Designing a minibinder against a DUF1636 domain-containing protein

The target is a DUF1636 domain-containing protein from Hyphomicrobiales, possibly a single domain of it: MMPDAPTPYVLQVCRGCQLPAHEGTDRSPTDGERVIALCRRLLDENEFGVAFVIREYPCLGGCNRRCRLSFGGPGMWSWLIGDIDPEKDGPFIVETLRAWLAAENGLIPKPERSKRLVAKALGRVPPL

The starting minibinder is: MTRIQEVFIHMFSLYFSGIKVKDIIPILMKEFGISKKQMNEYLKIIKKQFEFDDEEFDKMLKN

In silico complex, binder last:
Amino acid sequence: MMPDAPTPYVLQVCRGCQLPAHEGTDRSPTDGERVIALCRRLLDENEFGVAFVIREYPCLGGCNRRCRLSFGGPGMWSWLIGDIDPEKDGPFIVETLRAWLAAENGLIPKPERSKRLVAKALGRVPPL
Amino acid sequence: MTRIQEVFIHMFSLYFSGIKVKDIIPILMKEFGISKKQMNEYLKIIKKQFEFDDEEFDKMLKN
């Protein structure tokens, strides 16, 4: 038992993800890699009061709602978000992470969900 | 994020991409390096947490 080594706060990104516009374009860096780089920059430039780790994984499939980002933490509802644009969605990611951390257990109350979050959220998983 | 939450998030991601649950399970097992026994255990925990029966679980994953 290791109760003093809690589950980390995590941002998960599919490294191999390409936006729909990737057809016919150079695949390096992928749009997923650009989202990873964005997340690193956002964590460096913003104070969230907790330490995040970024976990990368190969593309698992899926042809829609790309790029995908998930986040979770100890005792938190975890969220899966789609349609992340590495060029446009930096402010949305920061706003959403702050709202998520401010919520009691990461379940952002419906009235506090931004329009963009409502549009991009694919699903969520309770604290397990 | 716990390991089981990570697995379930990836299950949802694949499911929303149109991949059937039966095809998703082997992908998750390979990606996370977990045995069939461990995967089945995770599925049982998730079903209990959501109080789903098998039909509701499949319906949820279909949407």

Every verdict on binding here comes from a prediction of the interface, and structures and outcomes alike are computed, not measured.

What does Q5D/F8Y do to the starting design? Both swaps sit in the binder's first helix, and the old contacts are unknown because the start has no reliable placement on the target. The mutant scores below the start. It is not reliably placed either, so no contact explains the result, and the start remains the current lead.

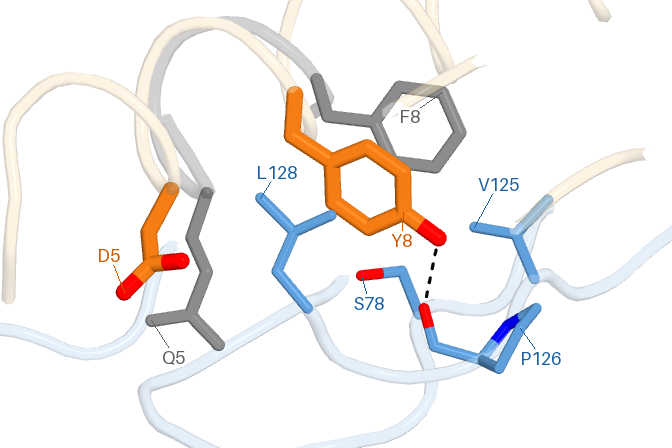
Q5D/F8Y near target S78, V125, P126 and L128, with the old binder laid onto the new pose, old side chains gray, new ones orange and target residues blue. Here and below, any dashes link polar atoms that lie close in one sampled model; the text goes by what most predictions agree on, which may be fewer bonds.

How does Q5H/Q49L fare? It replaces glutamines in the binder's first and third helices, neither with a known partner. This mutant comes out behind in the prediction, and its position on the target is too uncertain to suggest why.

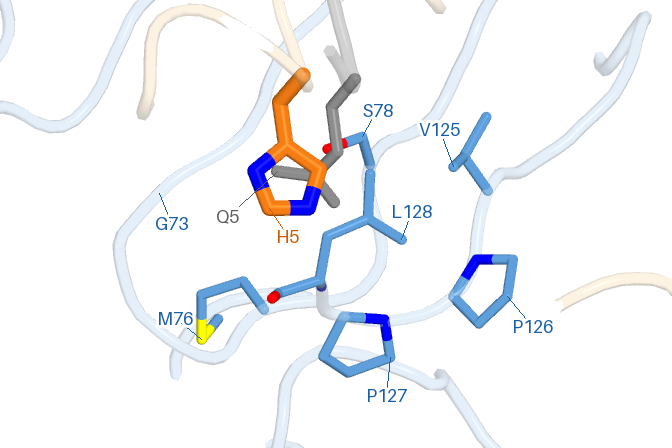
Q5H with target G73, M76, S78 and V125 to L128.

What about E6Q/F8R/F16Y? These swaps make the first helix more positive and less hydrophobic, at sites whose contacts are unresolved. The modelled interaction gets weaker, again without a dependable structure to interpret.

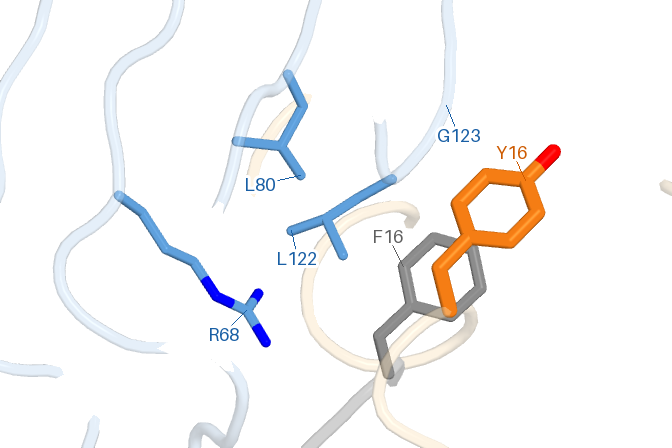
F16Y with target R68, L80, L122 and G123.

Does M1L/E31D make a difference? It exchanges hydrophobic residues at the binder's N-terminus and shortens an acid in the second helix, both without established contacts. The mutant scores below the current lead, and its docking remains in doubt.

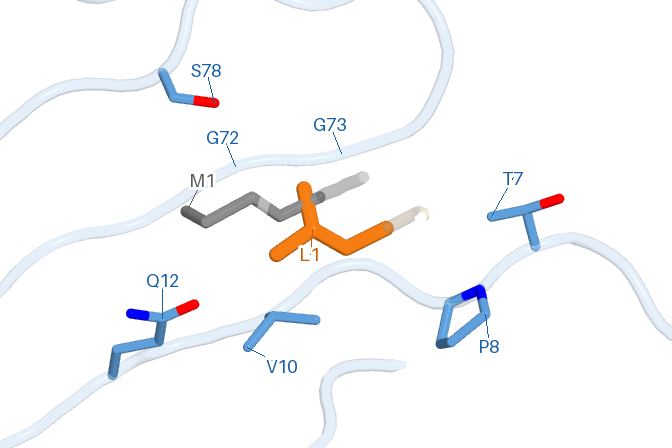
M1L with target T7, P8, V10, Q12, G72, G73 and S78.

What happens with S17D/E31M? The first helix gains an acid and the second loses one, where the old residues have no known partners. The mutant comes out ahead in the prediction and becomes the current lead. It now has a credible placement: binder D17 rests against target C63, hydrogen-bonds to the backbone of target N64 and forms a salt bridge with target R68. Binder M31 only grazes target L60. Pairing an acid with that arginine plausibly anchors the helix, though neither swap is tested alone.

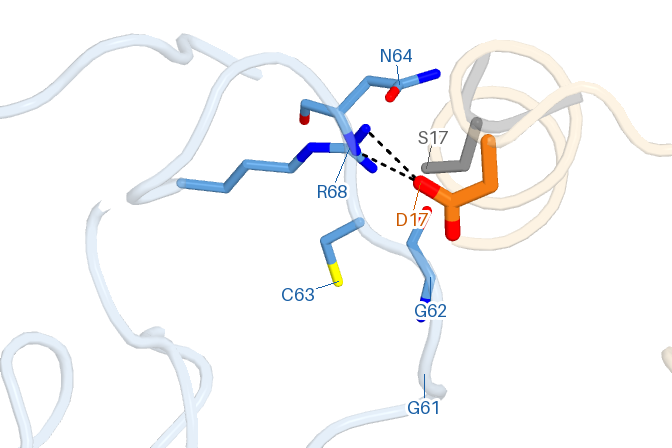
S17D with target G61, G62, C63, N64 and R68.

How does the current lead respond to F8R/L14I? In the first helix, binder F8 lies against target V125 and binder L14 against target L60. The modelled interaction gets weaker, and the placement becomes uncertain again. Arginine may suit a greasy valine surface poorly, or the branched isoleucine may fit less well than leucine.

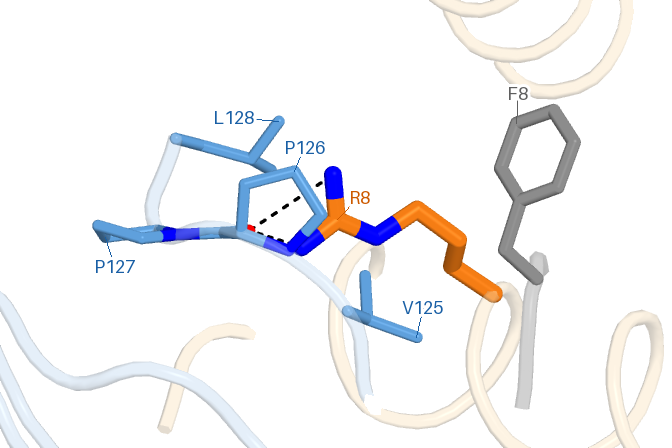
F8R with target V125 to L128.

What is the effect of Q5M/F12H? Binder Q5 hydrogen-bonds to target S78 and to the backbone of target M76, V125 and P126, and both old residues lean on V125. The mutant scores far below the current lead and has no trustworthy placement. Methionine cannot reproduce an amide's hydrogen bonds, a likely cost, although the more polar H12 may contribute.

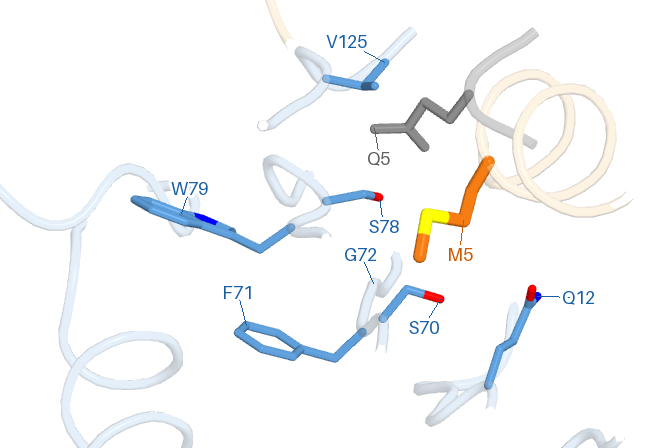
Q5M with target Q12, S70, F71, G72, S78, W79 and V125.

What does Q49H do alone? Binder Q49, in the third helix, sits against target P126 and L128. The prediction is essentially unchanged, so the swap is not kept. H49 finds no lasting contact and binder I46 loses target P126, which suggests that these contacts count for little in this design.

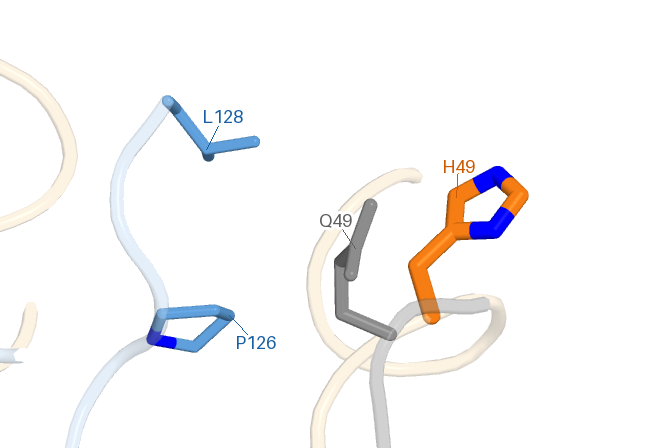
Q49H with target P126 and L128.

How does trimming a side chain with F50A play out? Binder F50 lies in a loop and rests on target P126. The mutant scores above the current lead and replaces it. A50 has no consistent partner, while binder Q5 gains packing against target S78. Removing the ring may let the first helix settle closer to the target.

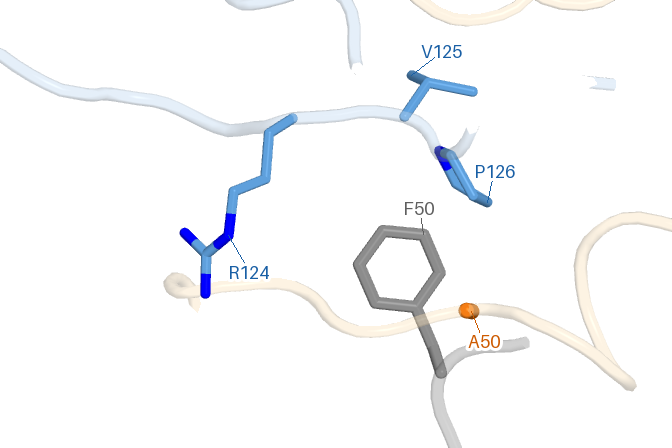
F50A with target R124, V125 and P126.

Where does M1L/Q5L/L14Y land? Binder M1 nestles against target Q12, F71 and S78, Q5 holds its hydrogen bonds around target S78 and V125, and L14 brushes target L60. The mutant comes out far behind in the prediction and cannot be placed with confidence. Losing the amide at position 5 is again a reasonable suspect, but the other swaps could share the blame.

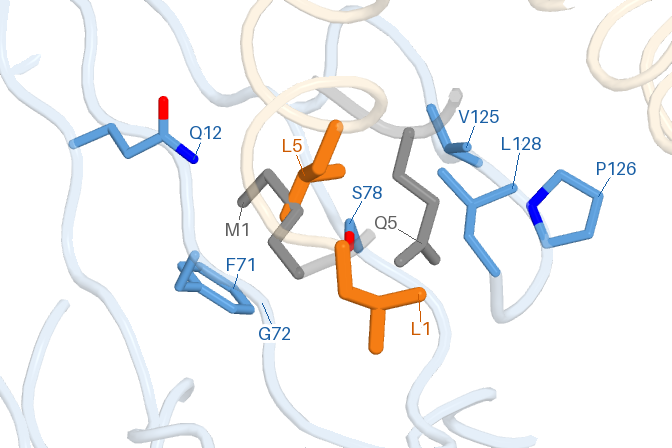
Q5L/M1L with target Q12, F71, G72, S78, V125, P126 and L128.

What comes of H10N/F12V/Q49H? Binder H10 touches target Y57, F12 spans target L80, G123 and V125, and Q49 now only skims target P126 and L128. The modelled interaction gets much stronger, and all three swaps enter the current lead. N10 has no stable contact, V12 keeps just target L80, and H49 lies against target P126 and L128. Binder M1 also reaches target G72, and binder Q5 gains packing with target P126 and P127. A smaller residue at 12 may seat the helix more snugly, but the credit cannot be divided, and Q49H alone is neutral in the earlier design.

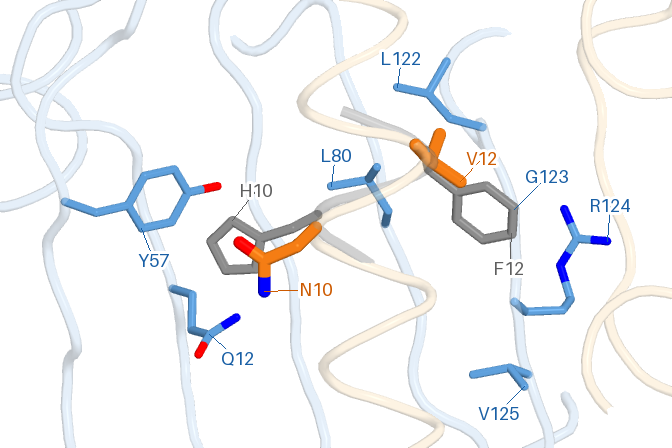
F12V/H10N with target Q12, Y57, L80 and L122 to V125.

How does E6A/F8Y/I45M compare? Binder E6 forms a salt bridge with target R55, F8 covers target G123, R124 and V125, and I45, in the third helix, meets target L128. The mutant scores far below the current lead. A6 loses the bridge, Y8 retains only V125, and M45 hardly reaches L128. Binder M1, T2 and F16 shed contacts too. The lost charge pair and poorer ring fit could both matter.

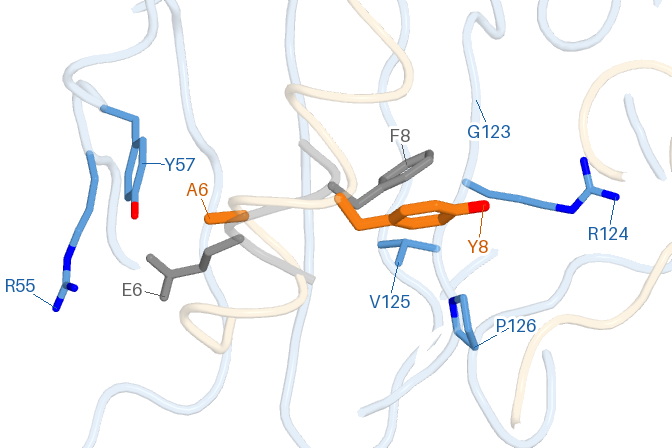
F8Y/E6A with target R55, Y57 and G123 to P126.

What follows from I4V/F16S in the first helix? Binder I4 grazes target L128, while F16 lies against target N64, R65 and L122 and hydrogen-bonds through its backbone to target N64 and R68. The modelled interaction gets much weaker. V4 settles on L128 and S16 still bonds to N64 and R68, but the ring's packing is gone, and binder M1 and Q5 lose their recent gains. This patch probably needs bulk as well as hydrogen bonds, though F16S is not isolated.

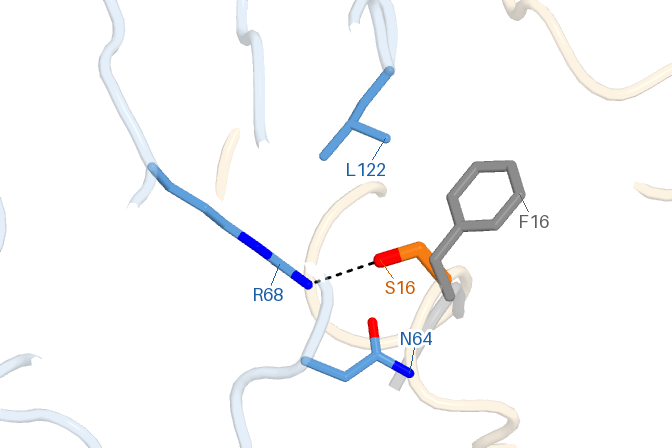
F16S with target N64, R68 and L122, the old binder laid onto the new pose.

What does E51V change? Binder E51, in a loop, packs against target W77 and R124, holding R124 by both a salt bridge and a backbone hydrogen bond. This single swap comes out far behind in the prediction. V51 keeps the packing but neither polar link, and binder Q5 and F8 lose some contacts. Hydrophobic contact apparently cannot substitute for those links to the arginine.

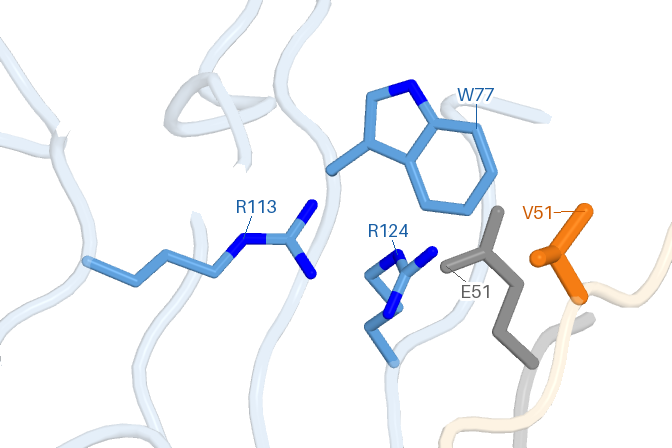
E51V with target W77, R113 and R124.

And what of I4M/H49L/E51D? Binder I4 lightly touches target L128, H49 rests on target P126 and L128, and E51 engages target W77 and R124. The mutant scores about level with the current lead, which stays. M4 meets target V125 and L128, L49 keeps only P126, and D51 loses W77 but preserves both polar links to R124. A shorter acid seems tolerable, although gains and losses may be cancelling.

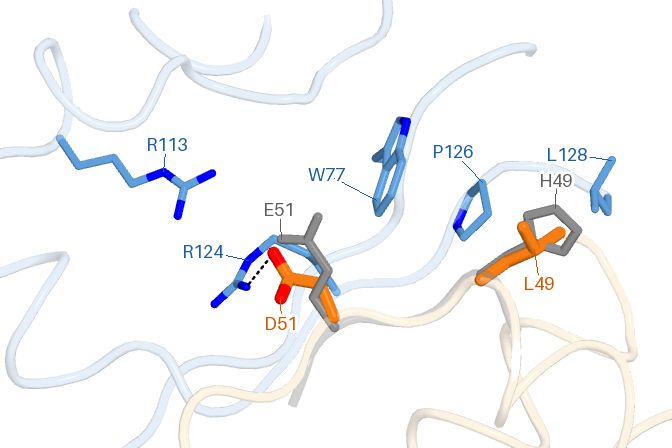
E51D/H49L with target W77, R113, R124, P126 and L128.

What does I4M do by itself? Binder I4 makes only glancing contact with target L128. The modelled interaction gets stronger, and this mutant becomes the current lead. M4 lies across target V125 and L128, and binder T2 gains a hydrogen bond to the backbone of L128. The longer, flexible methionine likely reaches hydrophobic surface that isoleucine misses.

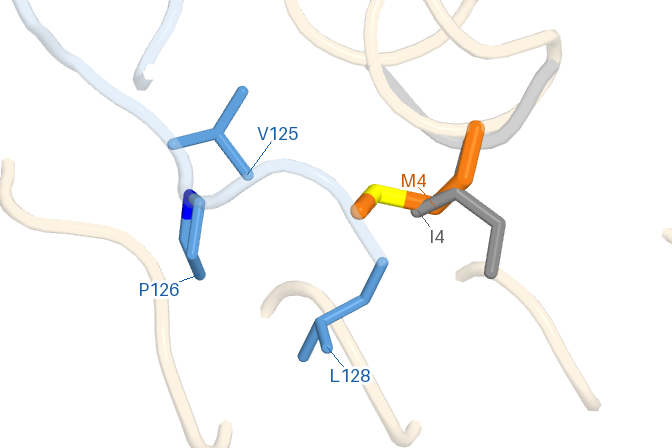
I4M with target V125, P126 and L128.

What does H49L do by itself? Binder H49 sits against target P126 and L128. The mutant scores far below the current lead. L49 scarcely meets either residue, and binder T2 and I45 lose contacts with the target's tail, although binder D17 gains packing on target C63. The flat histidine ring may support that tail better than leucine can. The earlier level result could have concealed this cost.

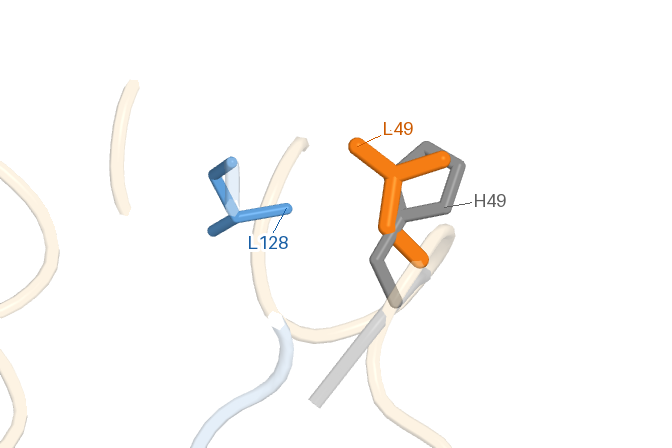
H49L with target L128, the old binder laid onto the new pose.

How does F16W/D58E turn out? Binder F16 contacts target N64, R65 and L122, while D58, in the fourth helix, has no regular partner. The mutant comes out ahead in the prediction, and both swaps join the current lead. W16 keeps that packing and adds hydrogen bonds from its backbone to target N64 and R68, while E58 stays unengaged. Binder V12 gains target L122 and binder E51 a salt bridge with target R113, though binder S13 and D53 lose hydrogen bonds. The larger ring is the likelier cause, but it is not tested separately.

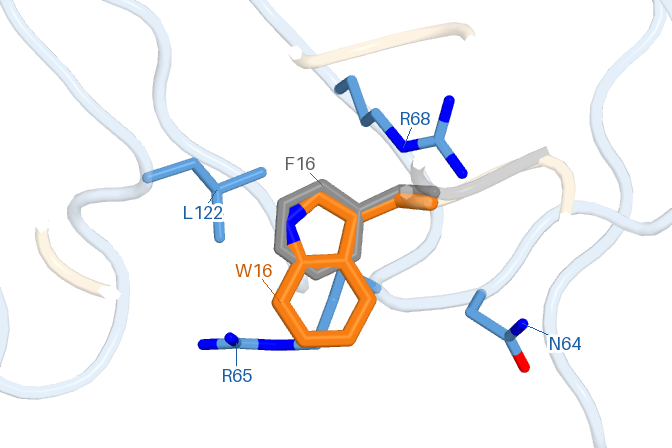
F16W with target N64, R65, R68 and L122.

What results from M4I/Q5K? Binder M4 covers target V125 and L128, and Q5 ties together target M76, S78 and the tail from V125 to P127. The modelled interaction gets much weaker. I4 keeps only L128, K5 merely rests on S78 without the hydrogen bonds, and binder M1 loses target F71, G72 and S78. Lysine cannot both donate and accept hydrogen bonds as glutamine does, which probably compounds the cost of undoing I4M.

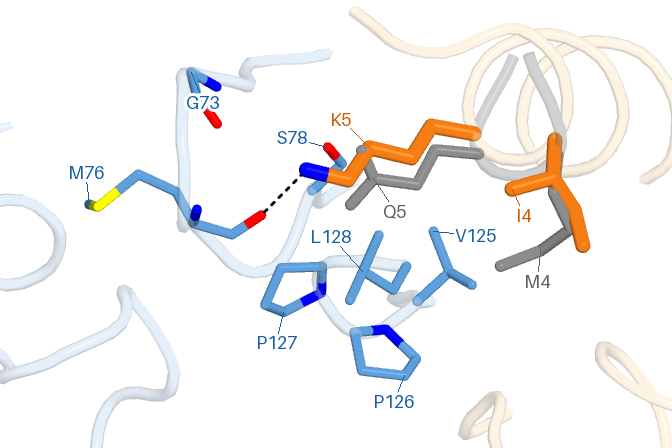
Q5K/M4I with target G73, M76, S78 and V125 to L128.

The best design overall carries I4M/H10N/F12V/F16W/S17D/E31M/Q49H/F50A/D58E. It scores far above the start and has a confidently predicted interface.

Its sequence is: MTRMQEVFINMVSLYWDGIKVKDIIPILMKMFGISKKQMNEYLKIIKKHAEFDDEEFEKMLKN

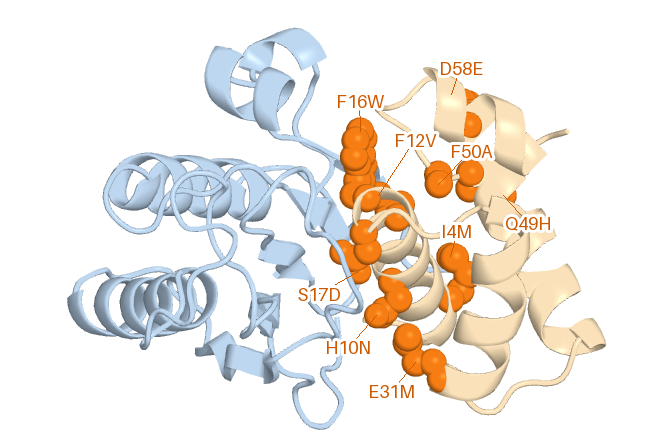
The whole final complex, with the target pale blue, the binder pale orange and side chains that differ from the start as orange spheres.

The predictions favor a binder whose first helix carries most of the interface. Near its start, they favor M1 against target F71 and G72, methionine at 4 across target V125 and L128, and glutamine at 5 bonding to target S78 and nearby backbone. Further along, the preferred design has phenylalanine at 8, a compact hydrophobic residue at 12 beside target L80, and a large aromatic at 16 against target N64, R65 and L122. Beyond that helix, histidine at 49 meets the target's tail, and alanine is preferred to phenylalanine at 50.

They also favor acids facing the target's arginines: binder E6 with R55, D17 with R68, E51 with R113 and R124, and D53 with R124. The clearest swaps to avoid are E51V and H49L, each predicted to be very costly alone. Every mutant that replaces binder M1, Q5, E6, F8 or L14, or shrinks F16, also comes out behind in the prediction, though always alongside other swaps, so those individual warnings are less certain.